# Side-chain swaps in a minibinder against an HPt domain

The target was an HPt domain-containing protein from Thiothrix lacustris.

Target sequence: MSNKMFAAMGAVAMQIGEKETIELFQFALPIVIERQHALEQHLRAKEWAEFKQFAHKSIGSVRIYGSERLEVLLRQAHDIDNDGVDLLAYQQELSKEFEAVIDGIREWLAAH

Starting minibinder: SNENLSPEEKKQLIEKAKQEMLQSIKNIRHAIKAQPTPKAAIAAAEKLYEEQKKTLEEYLKNAPESLKEKYEILIIAHELLFLALIRPVKQQ

Predicted structure:
Amino acid sequence: MSNKMFAAMGAVAMQIGEKETIELFQFALPIVIERQHALEQHLRAKEWAEFKQFAHKSIGSVRIYGSERLEVLLRQAHDIDNDGVDLLAYQQELSKEFEAVIDGIREWLAAH
Amino acid sequence: SNENLSPEEKKQLIEKAKQEMLQSIKNIRHAIKAQPTPKAAIAAAEKLYEEQKKTLEEYLKNAPESLKEKYEILIIAHELLFLALIRPVKQQ
């Protein structure tokens, strides 16, 4: 888990209150997991229009978890069907960064 | 709003928007509970969510640059809390 993610989640807590942030992240966690699964399903099925649309919709909420790498990956979805894209490497990196965000949320919740 | 807002005025604006967002979530919970069917609950919840979302987006549009990130956090939090309320209703 990166110090940047922990700082970003702390900034949310400073803004809306610690108790409210705990509730937010508890409610959001299954939503993040579902978003990862949906994006990975579209990617595996090569459903490019659906992948691009759902990746775009996911960018906003990713900002509050402080994962700059996941945000970059979601923006790169625009070019996912371009020639020369290493789909396996992209898929592995997307999975890794989603799991890092999920773990970061769990660690933040355990510490608060 | 004006770029010359004091730090205290900025805090008051964000606190107001936060309270309105949290009240929207409370209103959505009550509306869901008050409806006779899941379809009616979804419609009432979506209407209330969209009304407050529009208000928050207008705050963001008119905000000084120093507050834009704070309003964006509130908009994202509002959406995530709404989705958490509506998911069990849509699964009925």
């Amino acid at each position: 888990m990166s110090n940047k993610m922990f700082a970003a989640m702390g900034a949310v807590a400073m803004q809306i209150g610690e108790k409210e942030t705990i509730e937010l992240f508890q409610f959001a966690l299954p939503i993040v997991i579902e978003r990862q699964h949906a994006l990975e399903q579209h990617l595996r099925a090569k459903e490019w229009a659906e992948f691009k649309q759902f990746a775009h919709k996911s960018i906003g909420s990713v900002r509050i978890y402080g994962s700059e790498r996941l945000e970059v990956l979601l923006r790169q979805a625009h070019d996912i069907d371009n020639d020369g894209v290493d789909l396996l490497a992209y898929q592995q990196e997307l999975s890794k960064e989603f799991e890092a965000v999920i773990d970061g949320i769990r660690e933040w919740l355990a510490a608060h | 709003s004006n770029e010359n807002l004091s730090p205290e005025e900025k805090k008051q604006l964000i606190e107001k928007a936060k309270q309105e967002m949290l009240q929207s979530i409370k209103n959505i919970r009550h509306a869901i509970k008050a409806q006779p069917t899941p379809k009616a609950a979804i419609a009432a919840a979506e209407k209330l969510y969209e009304e407050q979302k529009k208000t928050l987006e207008e705050y963001l549009k008119n905000a000084p640059e120093s507050l834009k990130e704070k309003y964006e956090i509130l908009i994202i939090a509002h959406e995530l809390l709404f989705l958490a309320l509506i998911r069990p209703v849509k699964q009925q």

All structures and outcomes here come from computed predictions of the interface, not from measurements of binding.

## The contact with target Gly60, Ser61 and Ile64

The first trial swapped Ile76 to Val in the binder's third helix, where the isoleucine rested against target Gly60, Ser61 and Ile64. The swap was predicted to be neutral, and the starting sequence remained the best design so far. Valine reached the same residues, which suggested that the extra carbon of isoleucine added little. Elsewhere, binder Lys18 gained a hydrogen bond to the backbone of target Gln15.

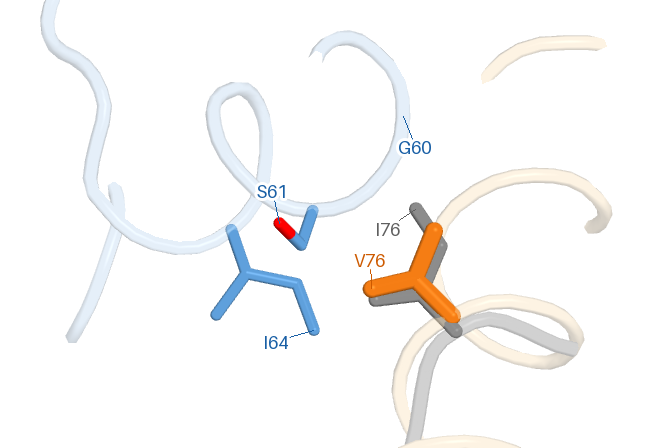
Ile76 to Val, with the old side chain in gray, the new one in orange, and target Gly60, Ser61 and Ile64 in blue. Dashes in these pictures mark polar contacts in a single prediction; the text counts only contacts that most of the models share.

Ile76 to Gly removed the side chain from that same patch altogether. The design ranked about level with the start, and isoleucine stayed. Glycine only grazed the patch, so close packing there appeared to be dispensable.

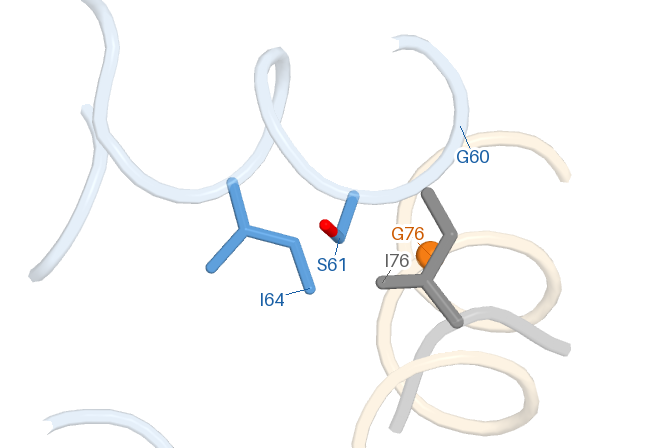
Ile76 to Gly beside target Gly60, Ser61 and Ile64.

Ile76 to Arg placed a long, positively charged side chain where isoleucine had met the patch. This was predicted to be deleterious and was dropped. The binder could not be placed reliably on the target, leaving no contacts to interpret. Crowding, or repulsion from nearby target Arg63, might explain why a position that tolerated smaller residues disfavored this one.

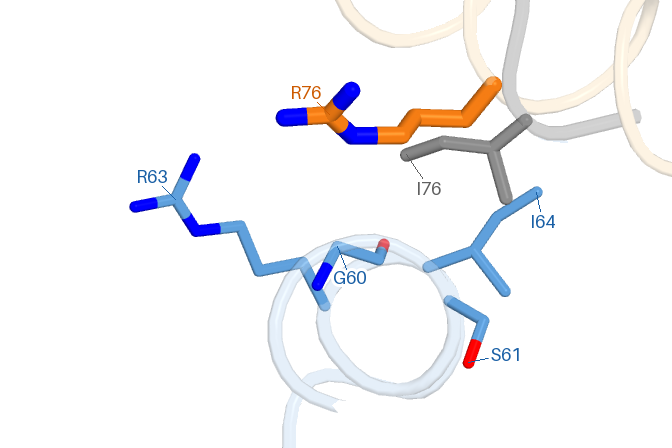
Ile76 to Arg with target Gly60, Ser61, Arg63 and Ile64.

## The surface around target Leu24

The next trial swapped Leu81 to Tyr, further along the third helix, where leucine touched target Leu24. The variant ranked higher and became the best design so far. Tyrosine lay against target Glu23, Leu24 and Phe27, and formed hydrogen bonds to Glu23 and the backbone of Glu20. Either the broader ring or its hydroxyl could have been responsible, and this trial alone could not separate them.

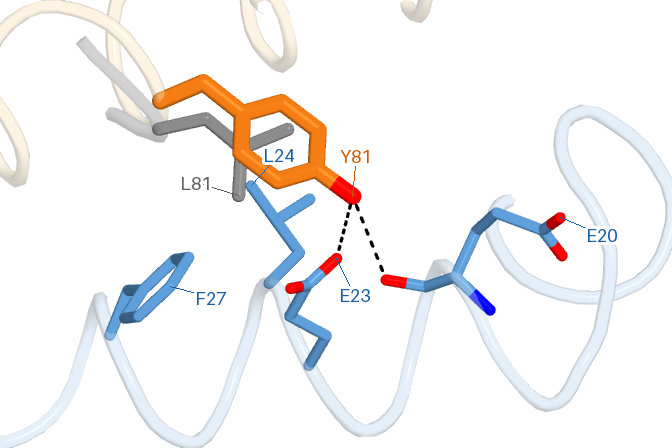
Leu81 to Tyr among target Glu20, Glu23, Leu24 and Phe27.

## The flanks at target Arg63, Gln15 and Glu34

Glu72 to Asp shortened a third-helix side chain that formed a salt bridge with target Arg63. The prediction was neutral, so glutamate was retained. Aspartate made the same bridge, suggesting that either length could present the negative charge adequately.

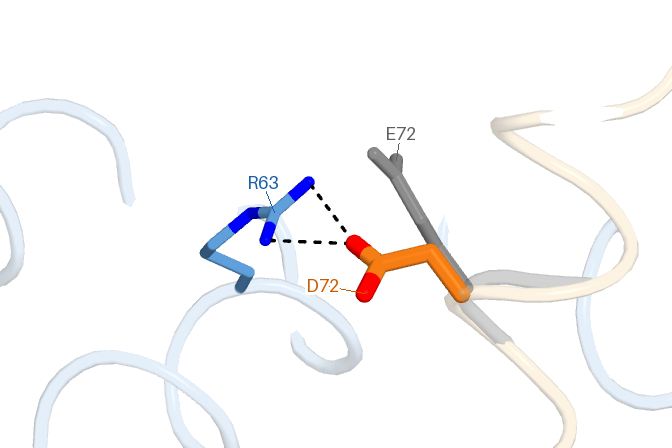
Glu72 to Asp opposite target Arg63.

At the neighboring binder position, Ile73 to Met replaced a branched residue in contact with target Val12 and Gln15. This design ranked lower and was set aside. Methionine touched the same residues, so the contacts did not explain the decline. One possibility was the greater cost of ordering a flexible side chain.

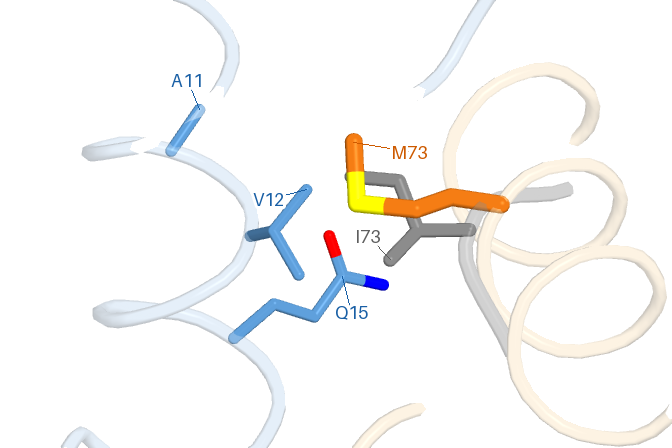
Ile73 to Met near target Ala11, Val12 and Gln15.

Toward the far end of the third helix, Arg87 to His altered a residue that leaned on target Glu34 and formed a salt bridge with it. The swap was predicted to be harmful and was not kept. Histidine still touched Glu34, but a hydrogen bond replaced the salt bridge, and binder Tyr81 lost contact with target Phe27. Being shorter and mostly uncharged at neutral pH, histidine was probably a poorer partner for the carboxylate.

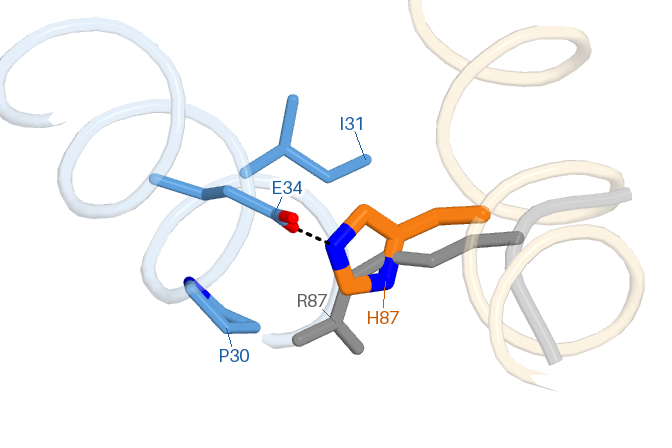
Arg87 to His with target Pro30, Ile31 and Glu34.

Arg87 to Tyr exchanged the same partner of target Glu34 for a larger aromatic ring. It ranked below the best design so far, and arginine stayed. Tyrosine lay against Glu34 without a salt bridge, which again pointed to charge pairing as the useful feature.

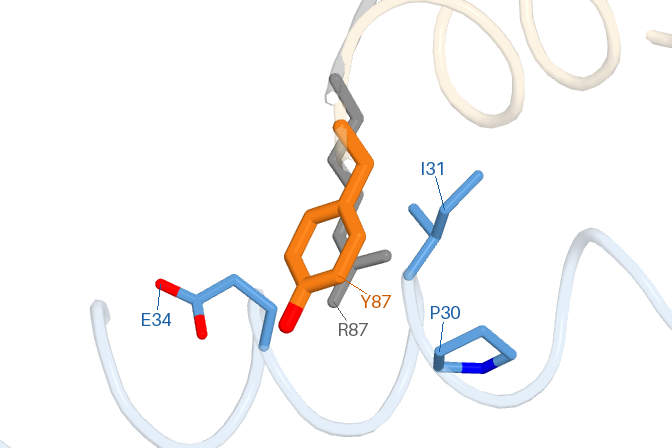
Arg87 to Tyr with target Pro30, Ile31 and Glu34.

## The central face at target Leu24 and Phe27

Leu80 to Lys changed a residue in the middle of the third helix that nestled among target Leu24, Ser61 and Ile64. The swap was predicted to be strongly deleterious and was discarded. No dependable bound arrangement emerged. The likely reason was that lysine brought a charge into a largely nonpolar site, where shedding its surrounding water would be costly.

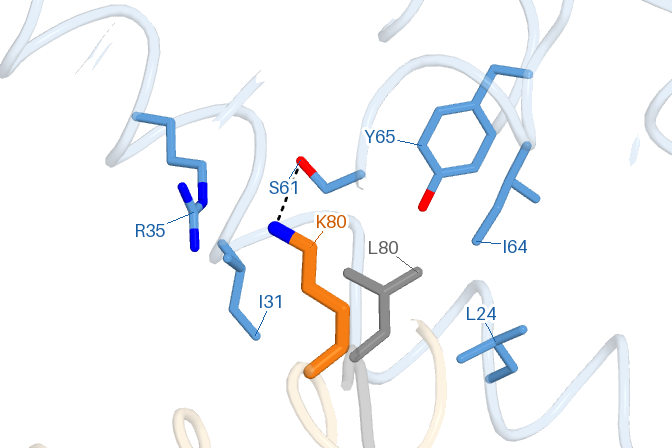
Leu80 to Lys amid target Leu24, Ile31, Arg35, Ser61, Ile64 and Tyr65.

One helical turn along, Ala84 to Gly removed a methyl group that pressed on target Phe27. The design ranked far higher and, carrying both Tyr81 and Gly84, became the best design so far. Glycine itself only brushed target Phe27 and Ile31, but binder Leu85 now reached Phe27, and Leu22 in the binder's first helix met target Glu20. Glycine usually costs a helix some stability. Here, the room it made may have let the surrounding surfaces settle together more closely.

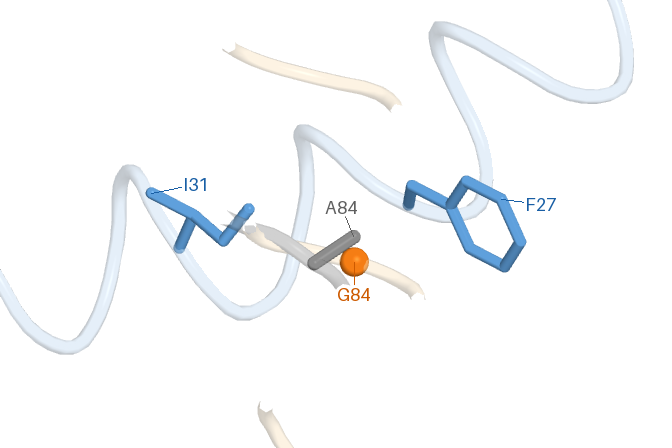
Ala84 to Gly facing target Phe27 and Ile31.

Tyr81 to Ile replaced the binder ring that now spanned target Glu20, Glu23, Leu24 and Phe27 and hydrogen-bonded to the Glu20 backbone. The swap was predicted to be harmless but offered no gain, so tyrosine remained. Isoleucine kept only the contacts with Leu24 and Phe27. This suggested that the nonpolar contacts mattered more than the hydrogen bond, at least with Gly84 present.

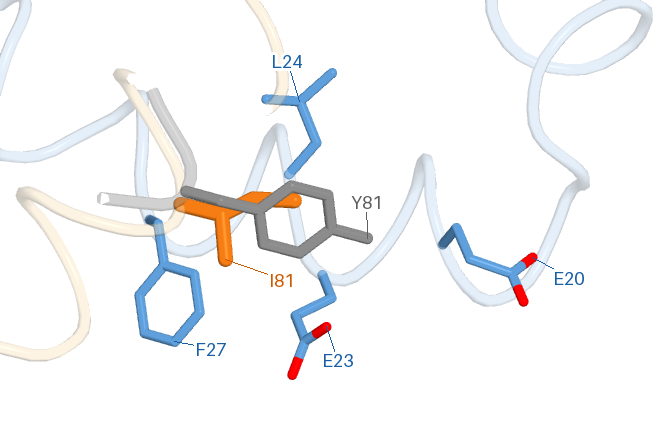
Tyr81 to Ile beside target Glu20, Glu23, Leu24 and Phe27.

## The stretch from target Val12 to Phe27

Lys70 to Arg changed a residue near the start of the third helix that touched target Gln15 and hydrogen-bonded to it through the binder's backbone. The ranking hardly moved, and lysine was kept. Arginine preserved both interactions, although binder Leu22 lost contact with target Glu20. A bond made by the backbone would be expected to survive an exchange between similar side chains.

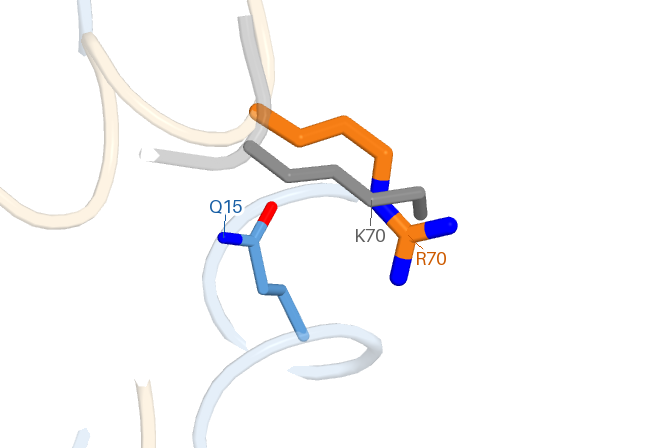
Lys70 to Arg next to target Gln15.

Tyr81 to Phe removed the hydroxyl that bonded to the backbone of target Glu20, leaving the ring that covered Glu20, Glu23, Leu24 and Phe27. This was predicted to be beneficial, and Phe81 joined Gly84 in the best design so far. Phenylalanine covered the same residues with no hydrogen bond. The ring's breadth therefore probably explained the earlier gain over leucine, while the hydroxyl may have cost more to strip of water than its bond repaid. Isoleucine, lacking both that advantage and that cost, could then have come out level with tyrosine.

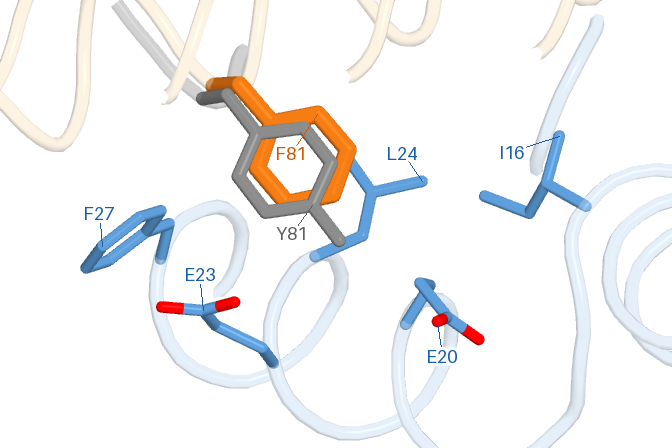
Tyr81 to Phe among target Ile16, Glu20, Glu23, Leu24 and Phe27.

Ile73 to Leu moved the branch point of a binder side chain that by now touched only target Gln15. The result was predicted to be neutral, and isoleucine stayed. Leucine reached target Val12 as well as Gln15, to no evident advantage. Taken with the methionine trial, this hinted that a branched aliphatic residue suited the site, whichever way it branched.

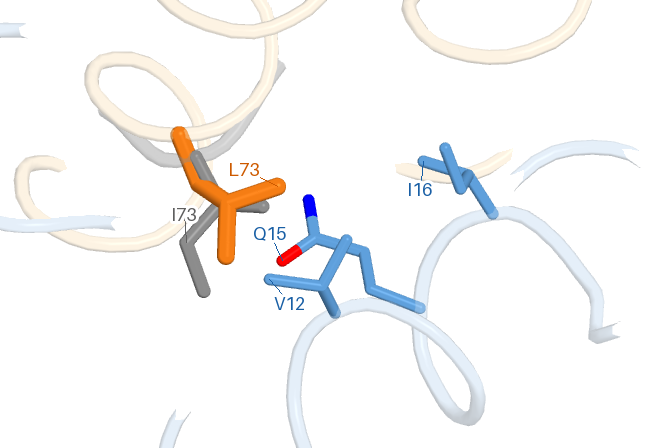
Ile73 to Leu near target Val12, Gln15 and Ile16.

## Target Phe27 to Glu34, and the binder's second helix

Gly84 to Ile put a branched side chain where the binder had only skimmed target Phe27 and Ile31. The variant ranked far lower and was not carried forward. Isoleucine made its own contacts with target Leu24, Phe27 and Ala28. However, binder Ala77 parted from Leu24, binder Phe81 parted from Phe27, and the backbone of binder Lys70 lost its hydrogen bond to target Gln15. The added bulk seemed to act as a wedge, gaining local contact while disturbing the fit along the helix.

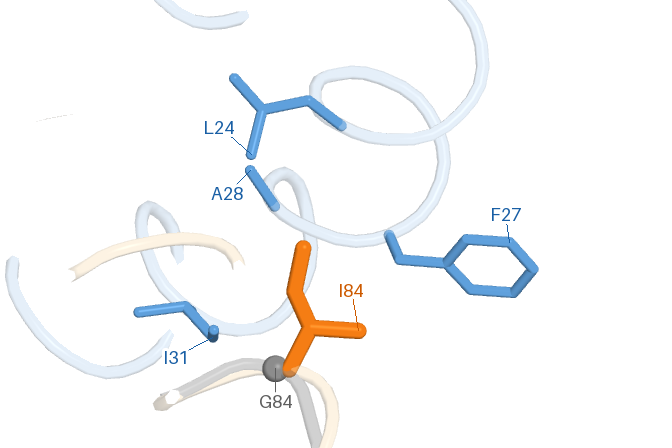
Gly84 to Ile with target Leu24, Phe27, Ala28 and Ile31.

Lys54 to Asn changed a residue in the binder's second helix that had no lasting contact with the target. The design ranked about the same, and lysine was retained. Asparagine likewise made no persistent contact, as expected of a position away from the interface.

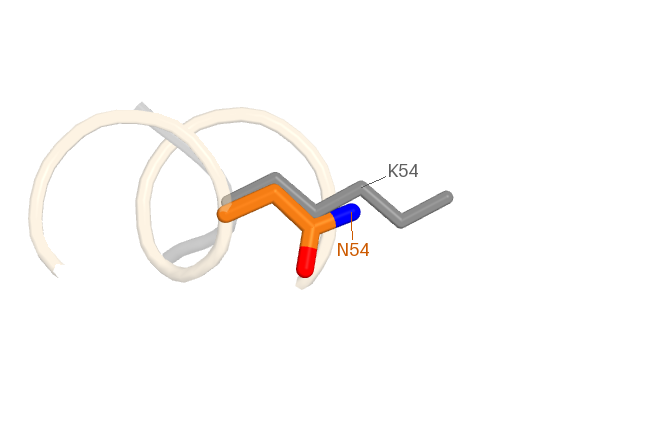
Lys54 to Asn, with no target residue near enough to be drawn.

Gly84 to Trp introduced the largest side chain at the binder position lying lightly against target Phe27 and Ile31. The swap was predicted to be very harmful, and glycine stayed. Tryptophan met Phe27, but contacts were lost between binder Ala77 and target Leu24, binder Phe81 and target Glu23, and binder Leu85 and target Phe27. Alanine, isoleucine and tryptophan had each ranked far below glycine, consistent with a site that had little room for any side chain.

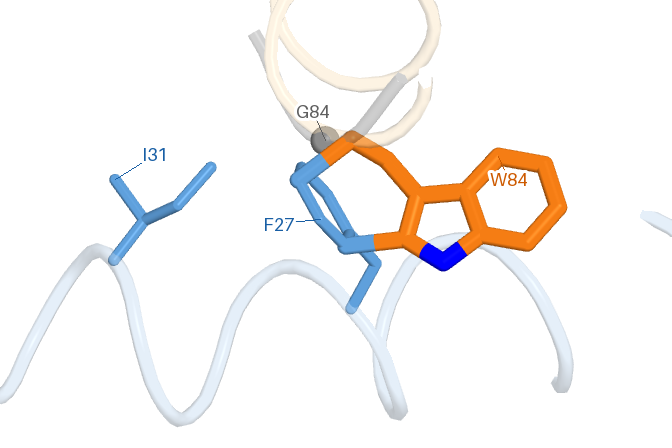
Gly84 to Trp facing target Phe27 and Ile31.

Arg87 to Phe replaced the binder residue that now rested on target Pro30 and Glu34 and kept its salt bridge to the latter. The design ranked lower, so arginine was retained. Phenylalanine touched only Pro30, and a new contact between binder Leu83 and target Ile31 evidently did not compensate. As with histidine and tyrosine, the missing salt bridge was the likeliest cause.

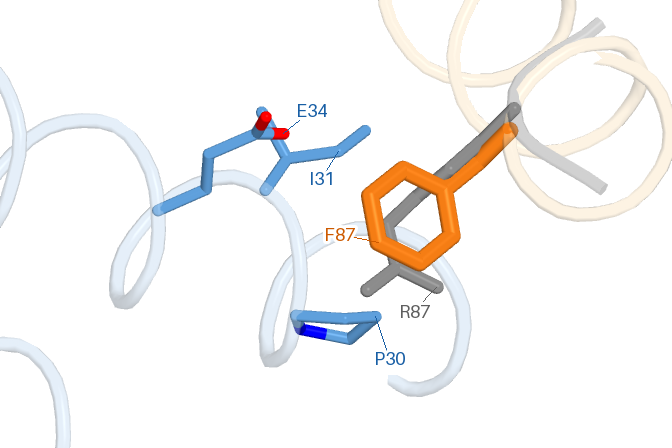
Arg87 to Phe with target Pro30, Ile31 and Glu34.

## The interface as a whole

The best design overall differed from the start by Leu81 to Phe and Ala84 to Gly. It ranked far higher than the starting minibinder, and its interface was predicted with confidence.

Final minibinder: SNENLSPEEKKQLIEKAKQEMLQSIKNIRHAIKAQPTPKAAIAAAEKLYEEQKKTLEEYLKNAPESLKEKYEILIIAHELFFLGLIRPVKQQ

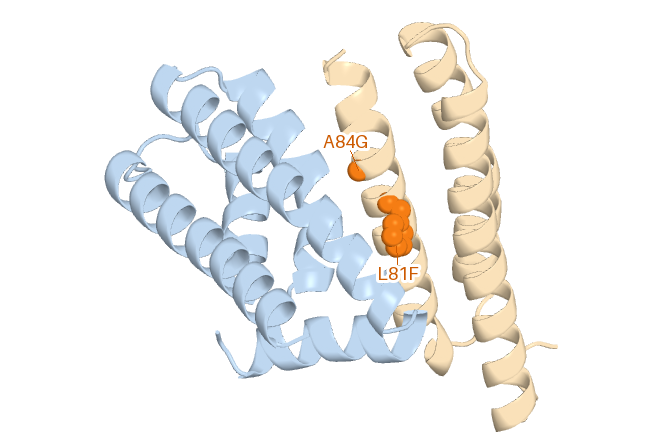
The whole final complex, with the target in pale blue, the binder in pale orange, and the side chains that differ from the start as orange spheres.

The binder's third helix carried most of the modelled interface. Alongside the positions tested, its Leu74, Ala77 and Leu85 met target Gln15, Leu24 and Phe27, respectively. From the first helix, Lys18 touched target Ile16, Leu22 touched target Glu20, and Arg29 formed a salt bridge with target Glu23. None of these binder residues was swapped, so their individual importance remained unknown.

The predictions favored a helix lying close against target Leu24 and Phe27. That meant glycine at binder position 84, apparently to make room, a broad nonpolar phenylalanine ring at 81, leucine at 80 in the site formed by target Leu24, Ser61 and Ile64, and arginine at 87 to pair with target Glu34. They were more permissive elsewhere on the binder, accepting lysine or arginine at 70, either acidic residue at 72, isoleucine or leucine at 73, and isoleucine, valine or glycine at 76. They disfavored methionine at 73, arginine at 76 and uncharged rings at 87, and were most strongly against lysine at 80 and bulk at 84.